The target is a DUF3006 domain-containing protein from Tissierellales.

Target sequence: MIGIIDRIEENIAMIEIDGEMVPTEIHKLPKGVKEGDVLEEKNGKFKILPKKTKERKKYMDNLFKELSGQRDK

Starting antibody Fv, with heavy (HC) and light (LC) chains each numbered sequentially: VH: EVQLVESGGGLVQPGGSLRLSCAASGFTVSKHIMTWVRQAPGKGLEWVSYIYGDDGSTYYADSVKGRFTISRDNSKNTLYLQMNSLRAEDTAVYYCARGTFYLNGLLSFVWGQGTLVTVSS VL: DIQMTQSPSSLSASVGDRVTITCQASQDIDTNLNWYQQKPGKAPKLLIYDASTLRTGVPSRFSGSGSGTDFTFTISSLQPEDIATYYCQQTGRARLTFGQGTKVEIK

Folding the sequences together gives this model.
Amino acid sequence: MIGIIDRIEENIAMIEIDGEMVPTEIHKLPKGVKEGDVLEEKNGKFKILPKKTKERKKYMDNLFKELSGQRDK
Amino acid sequence: EVQLVESGGGLVQPGGSLRLSCAASGFTVSKHIMTWVRQAPGKGLEWVSYIYGDDGSTYYADSVKGRFTISRDNSKNTLYLQMNSLRAEDTAVYYCARGTFYLNGLLSFVWGQGTLVTVSS
Amino acid sequence: DIQMTQSPSSLSASVGDRVTITCQASQDIDTNLNWYQQKPGKAPKLLIYDASTLRTGVPSRFSGSGSGTDFTFTISSLQPEDIATYYCQQTGRARLTFGQGTKVEIK
């Protein structure tokens, strides 16, 4: 399963999986997780996917560059 | 449970103003692309506006630029659309939606049920 | 802006029929295309993203294919609950655009 960290509040991370928010205890996640990280879950174990996290950010950045000519600020 | 609930629609005269609200639960509004999309009666879907990022950068379709303002209140986890100088062609159901970049693509928006805005004399 | 052209505008089919809807983009959008289902009085519901990937929980009778400018959406065996209007949407440019929609009805 692939998830994206939406937010981290104290001991709980809210992970988005296919449009649903799944609360997960932070101690079950890899050290150093942060909001926006892409995770893979396999057999109850989570792994940060740094390449996919970076690719996702690049796609988002490129998309918003295209809107800069229409920005109202 | 992820949920979006729009409110504030109604009947308004041309040239008037209306403010739409979208209350979000189950996720953090400031961490997503939040959008307004509208659908005129019997017509297709039209993107209206985005707001995204910690700085709250805003984007608008040409048809509403200068008249509509998207905003959010992060303490209330709520998205807004301020609509000024309303015209008959702004008559539509207005949906708020959440955008998610899932892997290498834009996963669909989670959608509210919509709120009807009617601009008529 | 990228124009999205759907065909047909409407169709009627019998339960069990194969239904095919096409969508053409005015510029190359790779596979950055979504398919939505909208029932009367309801918000659109995402069925397919990235041209061919079914969203979790969507029945396997729905499928999508294509890349570049030409895309196809198929219902392999039409069911009564599939009566809806279907929209393609490009996500290859930040100014999102939708097709005009295809209304699917039962004969």

All structures and outcomes here are model predictions, untested by experiment.

## Mutant 1

HC H32Y/Y52M/T100S with LC R95S is predicted to be neutral for binding. HC Tyr32 trades a hydrogen bond to target Asp6 for packing against Met21, while HC Met52 loses target Phe64. HC Ser100 keeps the hydrogen bond to target Glu16, and LC Ser95 gives up Gln70. The starting design stays.

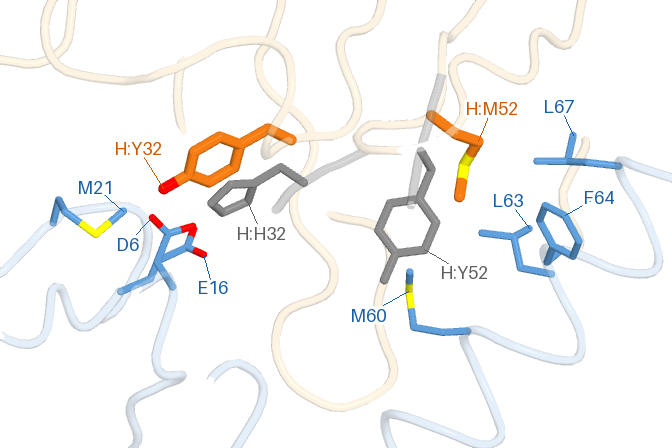
HC H32Y/Y52M near target Asp6, Met21 and Phe64, with old side chains gray, new ones orange and target residues blue. Only one of the repeated predictions is pictured each time, with dashes for its possible hydrogen bonds; the description keeps to bonds found in a majority of the models.

## Mutant 2

Under HC G53R/Y102F, interaction with the target is expected to be essentially unaffected. HC Arg53 only grazes target Asp6. Lacking a hydroxyl, HC Phe102 loses the hydrogen bond to the target's Ile2 backbone; it still leans on Ile2, but leaves Ile4.

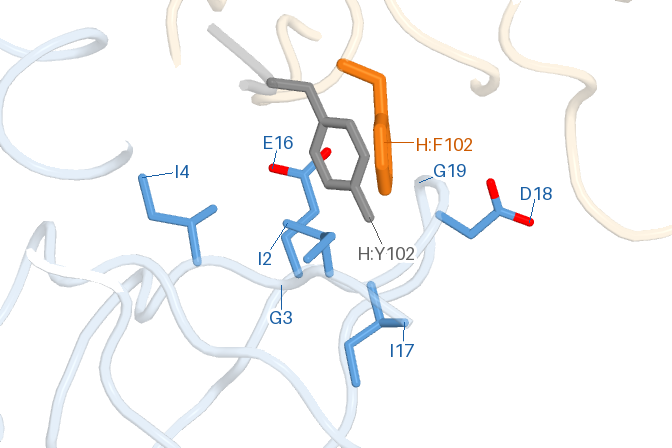
HC Y102F beside target Ile2, Ile4 and Glu16.

## Mutant 3

Bearing HC Y52W/F101I/L107Y and LC R55Y, the binder is predicted to bind less strongly. HC Phe101 had rested on the target's helical Tyr59, Met60, Leu63 and Phe64, and HC Tyr52 on Phe64. The mutant has no reliable placement, so the cause cannot be traced.

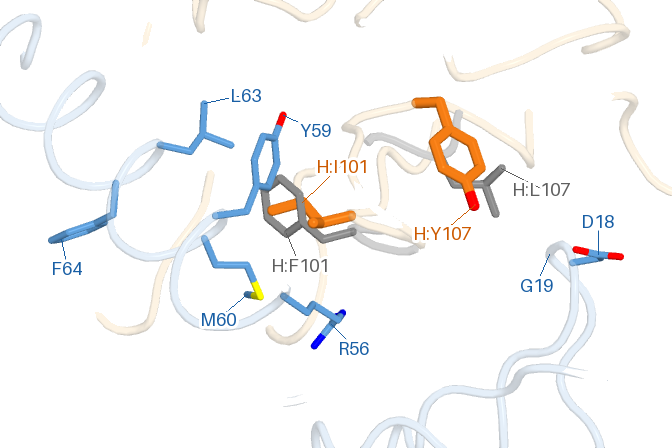
HC F101I/L107Y with target Asp18, Tyr59, Leu63 and Phe64.

## Mutant 4

The binder bearing HC G26R/R98L underperforms the best design so far in prediction, and its binding mode is uncertain. Leucine cannot reproduce HC Arg98's salt bridge to target Glu16 or its side-chain hydrogen bonding near Gly19. That may matter, though G26R also puts a positive charge near target Arg7.

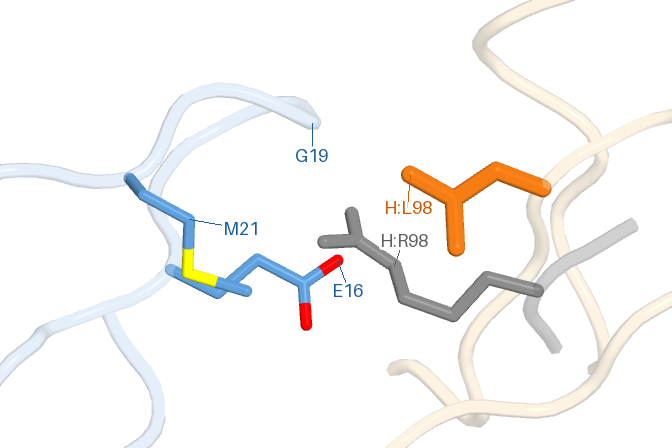
HC R98L near target Glu16, Gly19 and Met21.

## Mutant 5

HC K31Y/I33F with LC T56R/R93Y has a neutral predicted effect. The binder shifts, gaining contacts with target Arg7 and Glu9. HC Tyr31 replaces a salt bridge to target Glu35 with packing, and HC Phe33 retains Phe64. LC Arg56 abandons hydrogen bonds to target Asp18 to lie against Glu20.

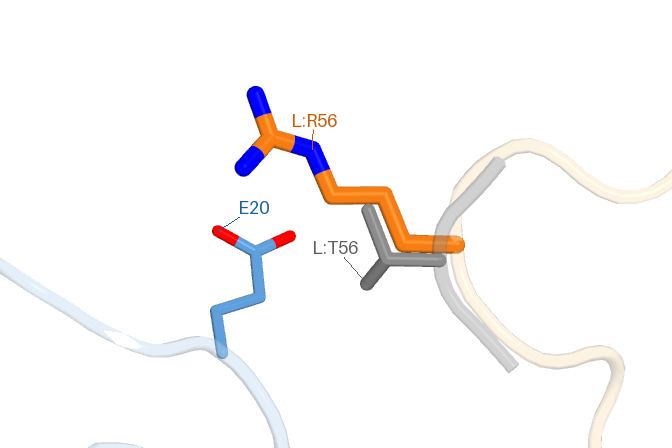
LC T56R near target Glu20, with the old binder overlaid on the new pose.

## Mutant 6

With HC F27L/S57N and LC T56D/A94Y, the modelled interaction is disfavoured, and no dependable complex emerges. The original residues all touched the target, at Met21, Arg71, Asp18 and Glu66/Leu67 respectively. LC Asp56 might repel target Asp18, and LC Tyr94 might crowd the helix.

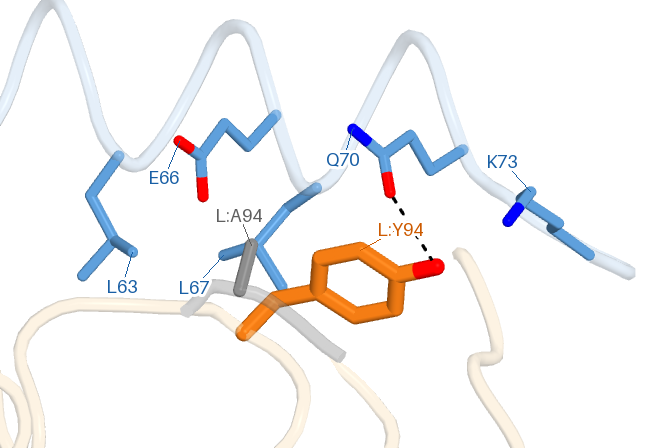
LC A94Y beside target Glu66, Leu67 and Gln70.

## Mutant 7

Carrying HC F27Y/G56P/F101Y and LC R93N, the binder is expected to bind more weakly. Hydroxyls are added to rings that met target Met21 and the hydrophobic helix face, and proline restricts CDR-H2. Either change could be costly, but the structure is too uncertain to tell.

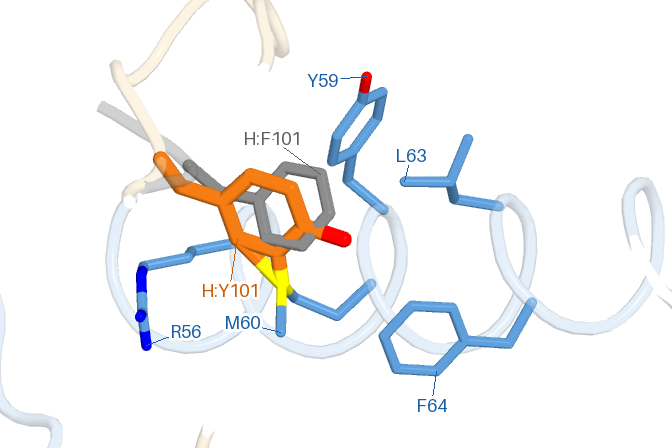
HC F101Y among target Tyr59, Met60, Leu63 and Phe64.

## Mutant 8

The HC T28I/K31Y, LC A94Y mutant falls below the best design so far in prediction, without a trustworthy pose. HC Lys31's salt bridge to target Glu35 is removed, but mutant 5 tolerated that. A94Y appears in a second weaker mutant, suggesting limited room beside target Glu66 and Leu67.

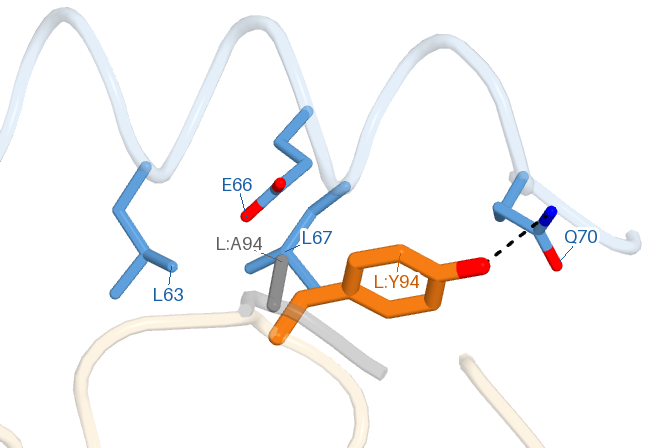
LC A94Y near target Leu63, Glu66 and Leu67.

## Mutant 9

For HC Y59L with LC N32V/T56H, the computed effect is neutral. HC Leu59 keeps target Leu67 but no longer reaches Arg71, and LC Val32 loses a faint contact with target Tyr59. LC His56 packs against target Met1 and Asp18 in place of hydrogen bonding.

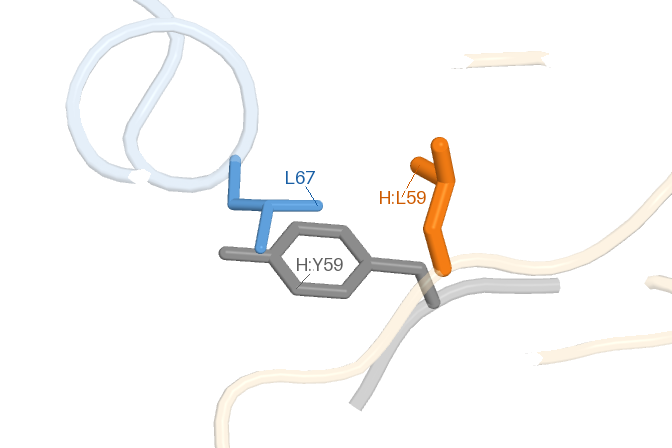
HC Y59L beside target Leu67, with the old binder overlaid on the new pose.

## Mutant 10

Under HC T28L/R98K, the predicted interaction is about unchanged. HC Leu28 settles against target Arg7. HC Lys98 preserves the salt bridge to target Glu16 while dropping the Gly19 hydrogen bond, suggesting that another positive side chain can serve here.

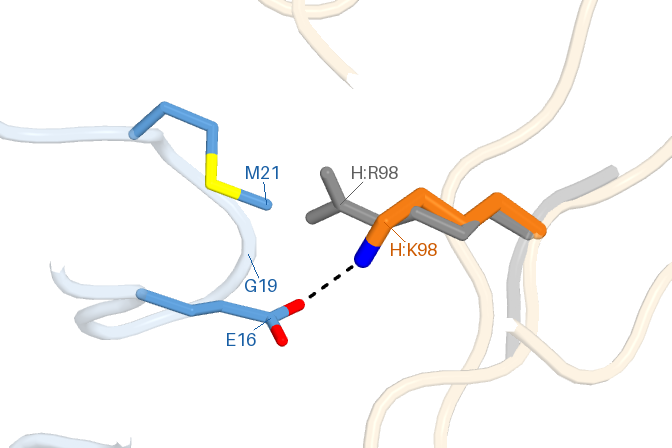
HC R98K near target Glu16 and Gly19.

## Mutant 11

Bearing HC K31T/Y52I/G105L, the binder has weaker predicted binding and no well-defined placement. The mutations remove the charge facing target Glu35 and the ring against Phe64, and add bulk near target Tyr59. Earlier mutants tolerated losing the first two interactions, so crowding at HC 105 is one possibility.

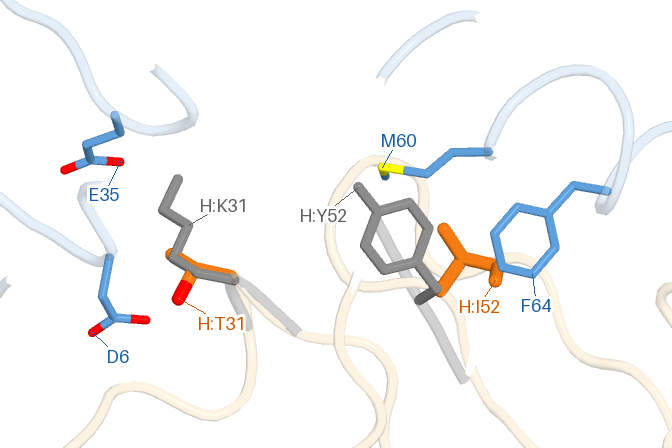
HC Y52I/K31T near target Glu35 and Phe64, with the mutant overlaid on the earlier pose.

## Mutant 12

The binder bearing HC H32Y/F101I/Y102F/L106I far outperforms the best design so far in prediction. HC Ile101 keeps phenylalanine's helix contacts and backbone hydrogen bond to target Arg56, and HC Ile106 now packs against Leu63. HC Phe102 gives up its hydrogen bond but spreads across target Ile2, Ile4, Glu16 and Ile17. HC Tyr32 loses target Asp6 and merely brushes Gly19 and Met21.

Elsewhere, HC Leu103 reaches target Val38 and LC Tyr49 hydrogen-bonds to Asp18, while HC Arg98 loses its Glu16 salt bridge. Broader hydrophobic packing by CDR-H3 plausibly explains the gain, though no mutation is isolated. All four are carried forward.

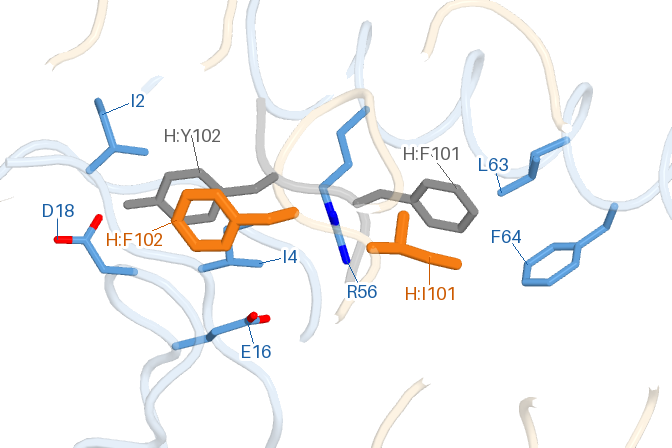
HC F101I/Y102F among target Ile2, Ile4, Arg56, Leu63 and Phe64.

## Mutant 13

HC Y50R/Y59V with LC R55Y/A94S is predicted to be strongly unfavorable for binding. HC Tyr50, HC Tyr59 and LC Ala94 all met target Leu67, and their replacements are charged, smaller or more polar. Disrupting that hydrophobic cover may be responsible, although no reliable structure confirms it.

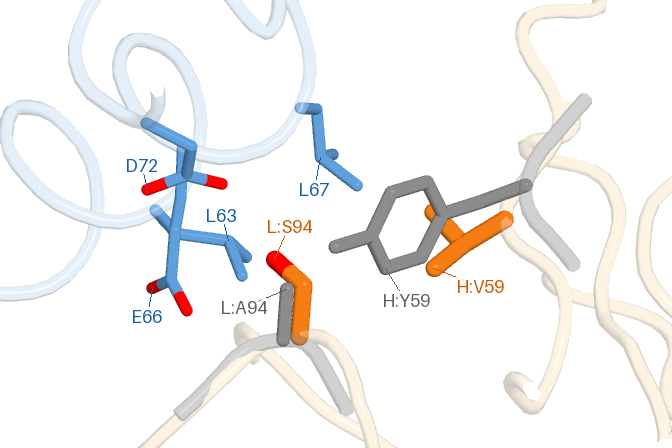
LC A94S and HC Y59V near target Glu66 and Leu67, with the mutant overlaid on the earlier pose.

## Mutant 14

Under HC G53R/G99S with LC R95S, interaction with the target is predicted to be favoured. HC Arg53 forms a salt bridge to target Asp6, despite the nearby positive Arg7. HC Ser99 makes no stable contact, and LC Ser95 grazes target Glu66 as before. The bridge is the likeliest contributor, but its absence in mutant 2 suggests that it depends on the surrounding residues. All three mutations are kept.

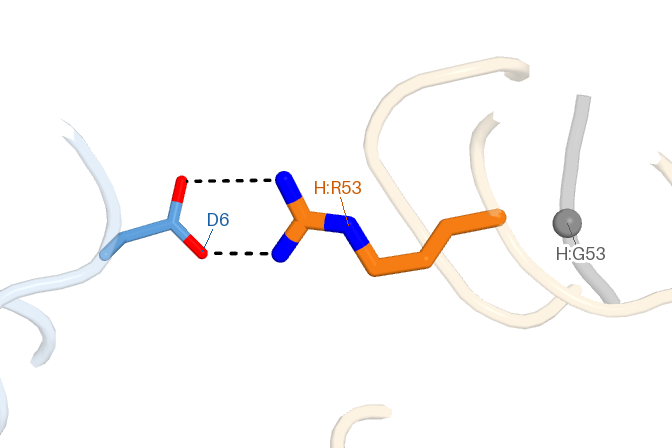
HC G53R beside target Asp6.

## Mutant 15

Bearing HC Y32F/F102L, the binder has roughly unchanged predicted strength. HC Phe32 loosens the contact with target Met21. HC Leu102 retains target Ile4 and Glu16, loses Ile2 and Ile17, and gains a backbone hydrogen bond to Arg56. Neither mutation is kept.

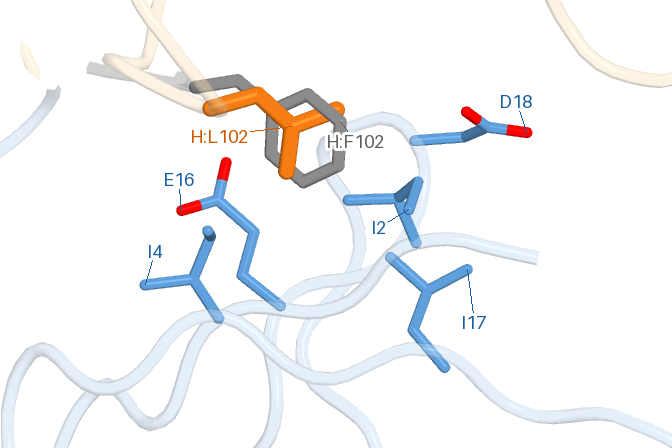
HC F102L near target Ile2, Ile4, Glu16 and Ile17.

## Mutant 16

The binder bearing HC I33L with LC N32S surpasses the best design so far in prediction. HC 33 has no lasting target contact before or after, LC 32 still only skims target Tyr59, and HC Phe102 loses Ile17. The contacts do not explain the gain. Both mutations are kept.

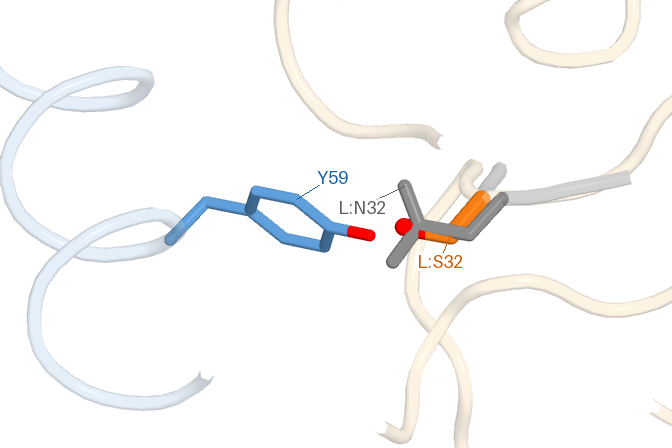
LC N32S beside target Tyr59.

## The final design and the target's preferences

Mutant 16 is the best overall, with a confidently modelled interface and far better predicted binding than the start. It carries HC H32Y/I33L/G53R/G99S/F101I/Y102F/L106I and LC N32S/R95S.

Final sequence: VH: EVQLVESGGGLVQPGGSLRLSCAASGFTVSKYLMTWVRQAPGKGLEWVSYIYRDDGSTYYADSVKGRFTISRDNSKNTLYLQMNSLRAEDTAVYYCARSTIFLNGILSFVWGQGTLVTVSS VL: DIQMTQSPSSLSASVGDRVTITCQASQDIDTSLNWYQQKPGKAPKLLIYDASTLRTGVPSRFSGSGSGTDFTFTISSLQPEDIATYYCQQTGRASLTFGQGTKVEIK

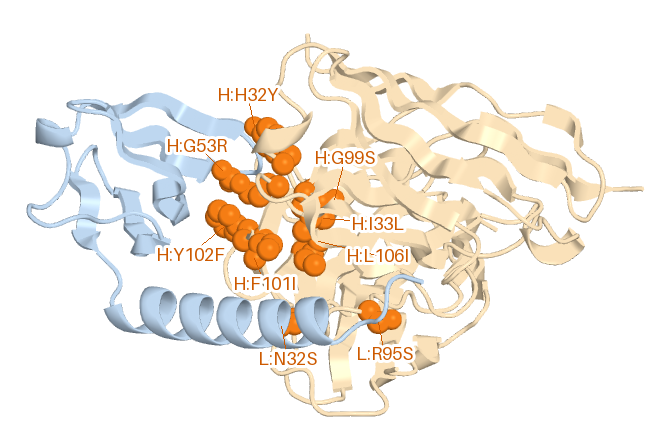
The final complex, with the target pale blue, the binder pale orange and side chains that differ from the start as orange spheres.

The predictions favor a hydrophobic CDR-H3 spanning the target's helix and strands. HC Ile101 covers target Tyr59, Met60 and Leu63, helped by HC Ile106 at Leu63. HC Phe102 and Leu103 cover target Ile2, Ile4 and Val38, with leucine apparently tolerated at 102. HC Tyr50 and Tyr59 shield target Leu67, while HC Tyr52 meets Phe64 and HC Tyr32 meets Met21.

Around this core, they favor positive or hydrogen-bonding partners for the target's acids: HC Arg53 for Asp6, HC Arg98 for Glu20, HC Thr100 for Glu16, and LC Tyr49 and Thr56 for Asp18.

They weigh against bulk at LC 94 or HC 105, an acid at LC 56, an uncharged HC 98, and stripping the hydrophobic cover from target Leu67. These cautions are tentative, since each comes from combined mutations with uncertain structures.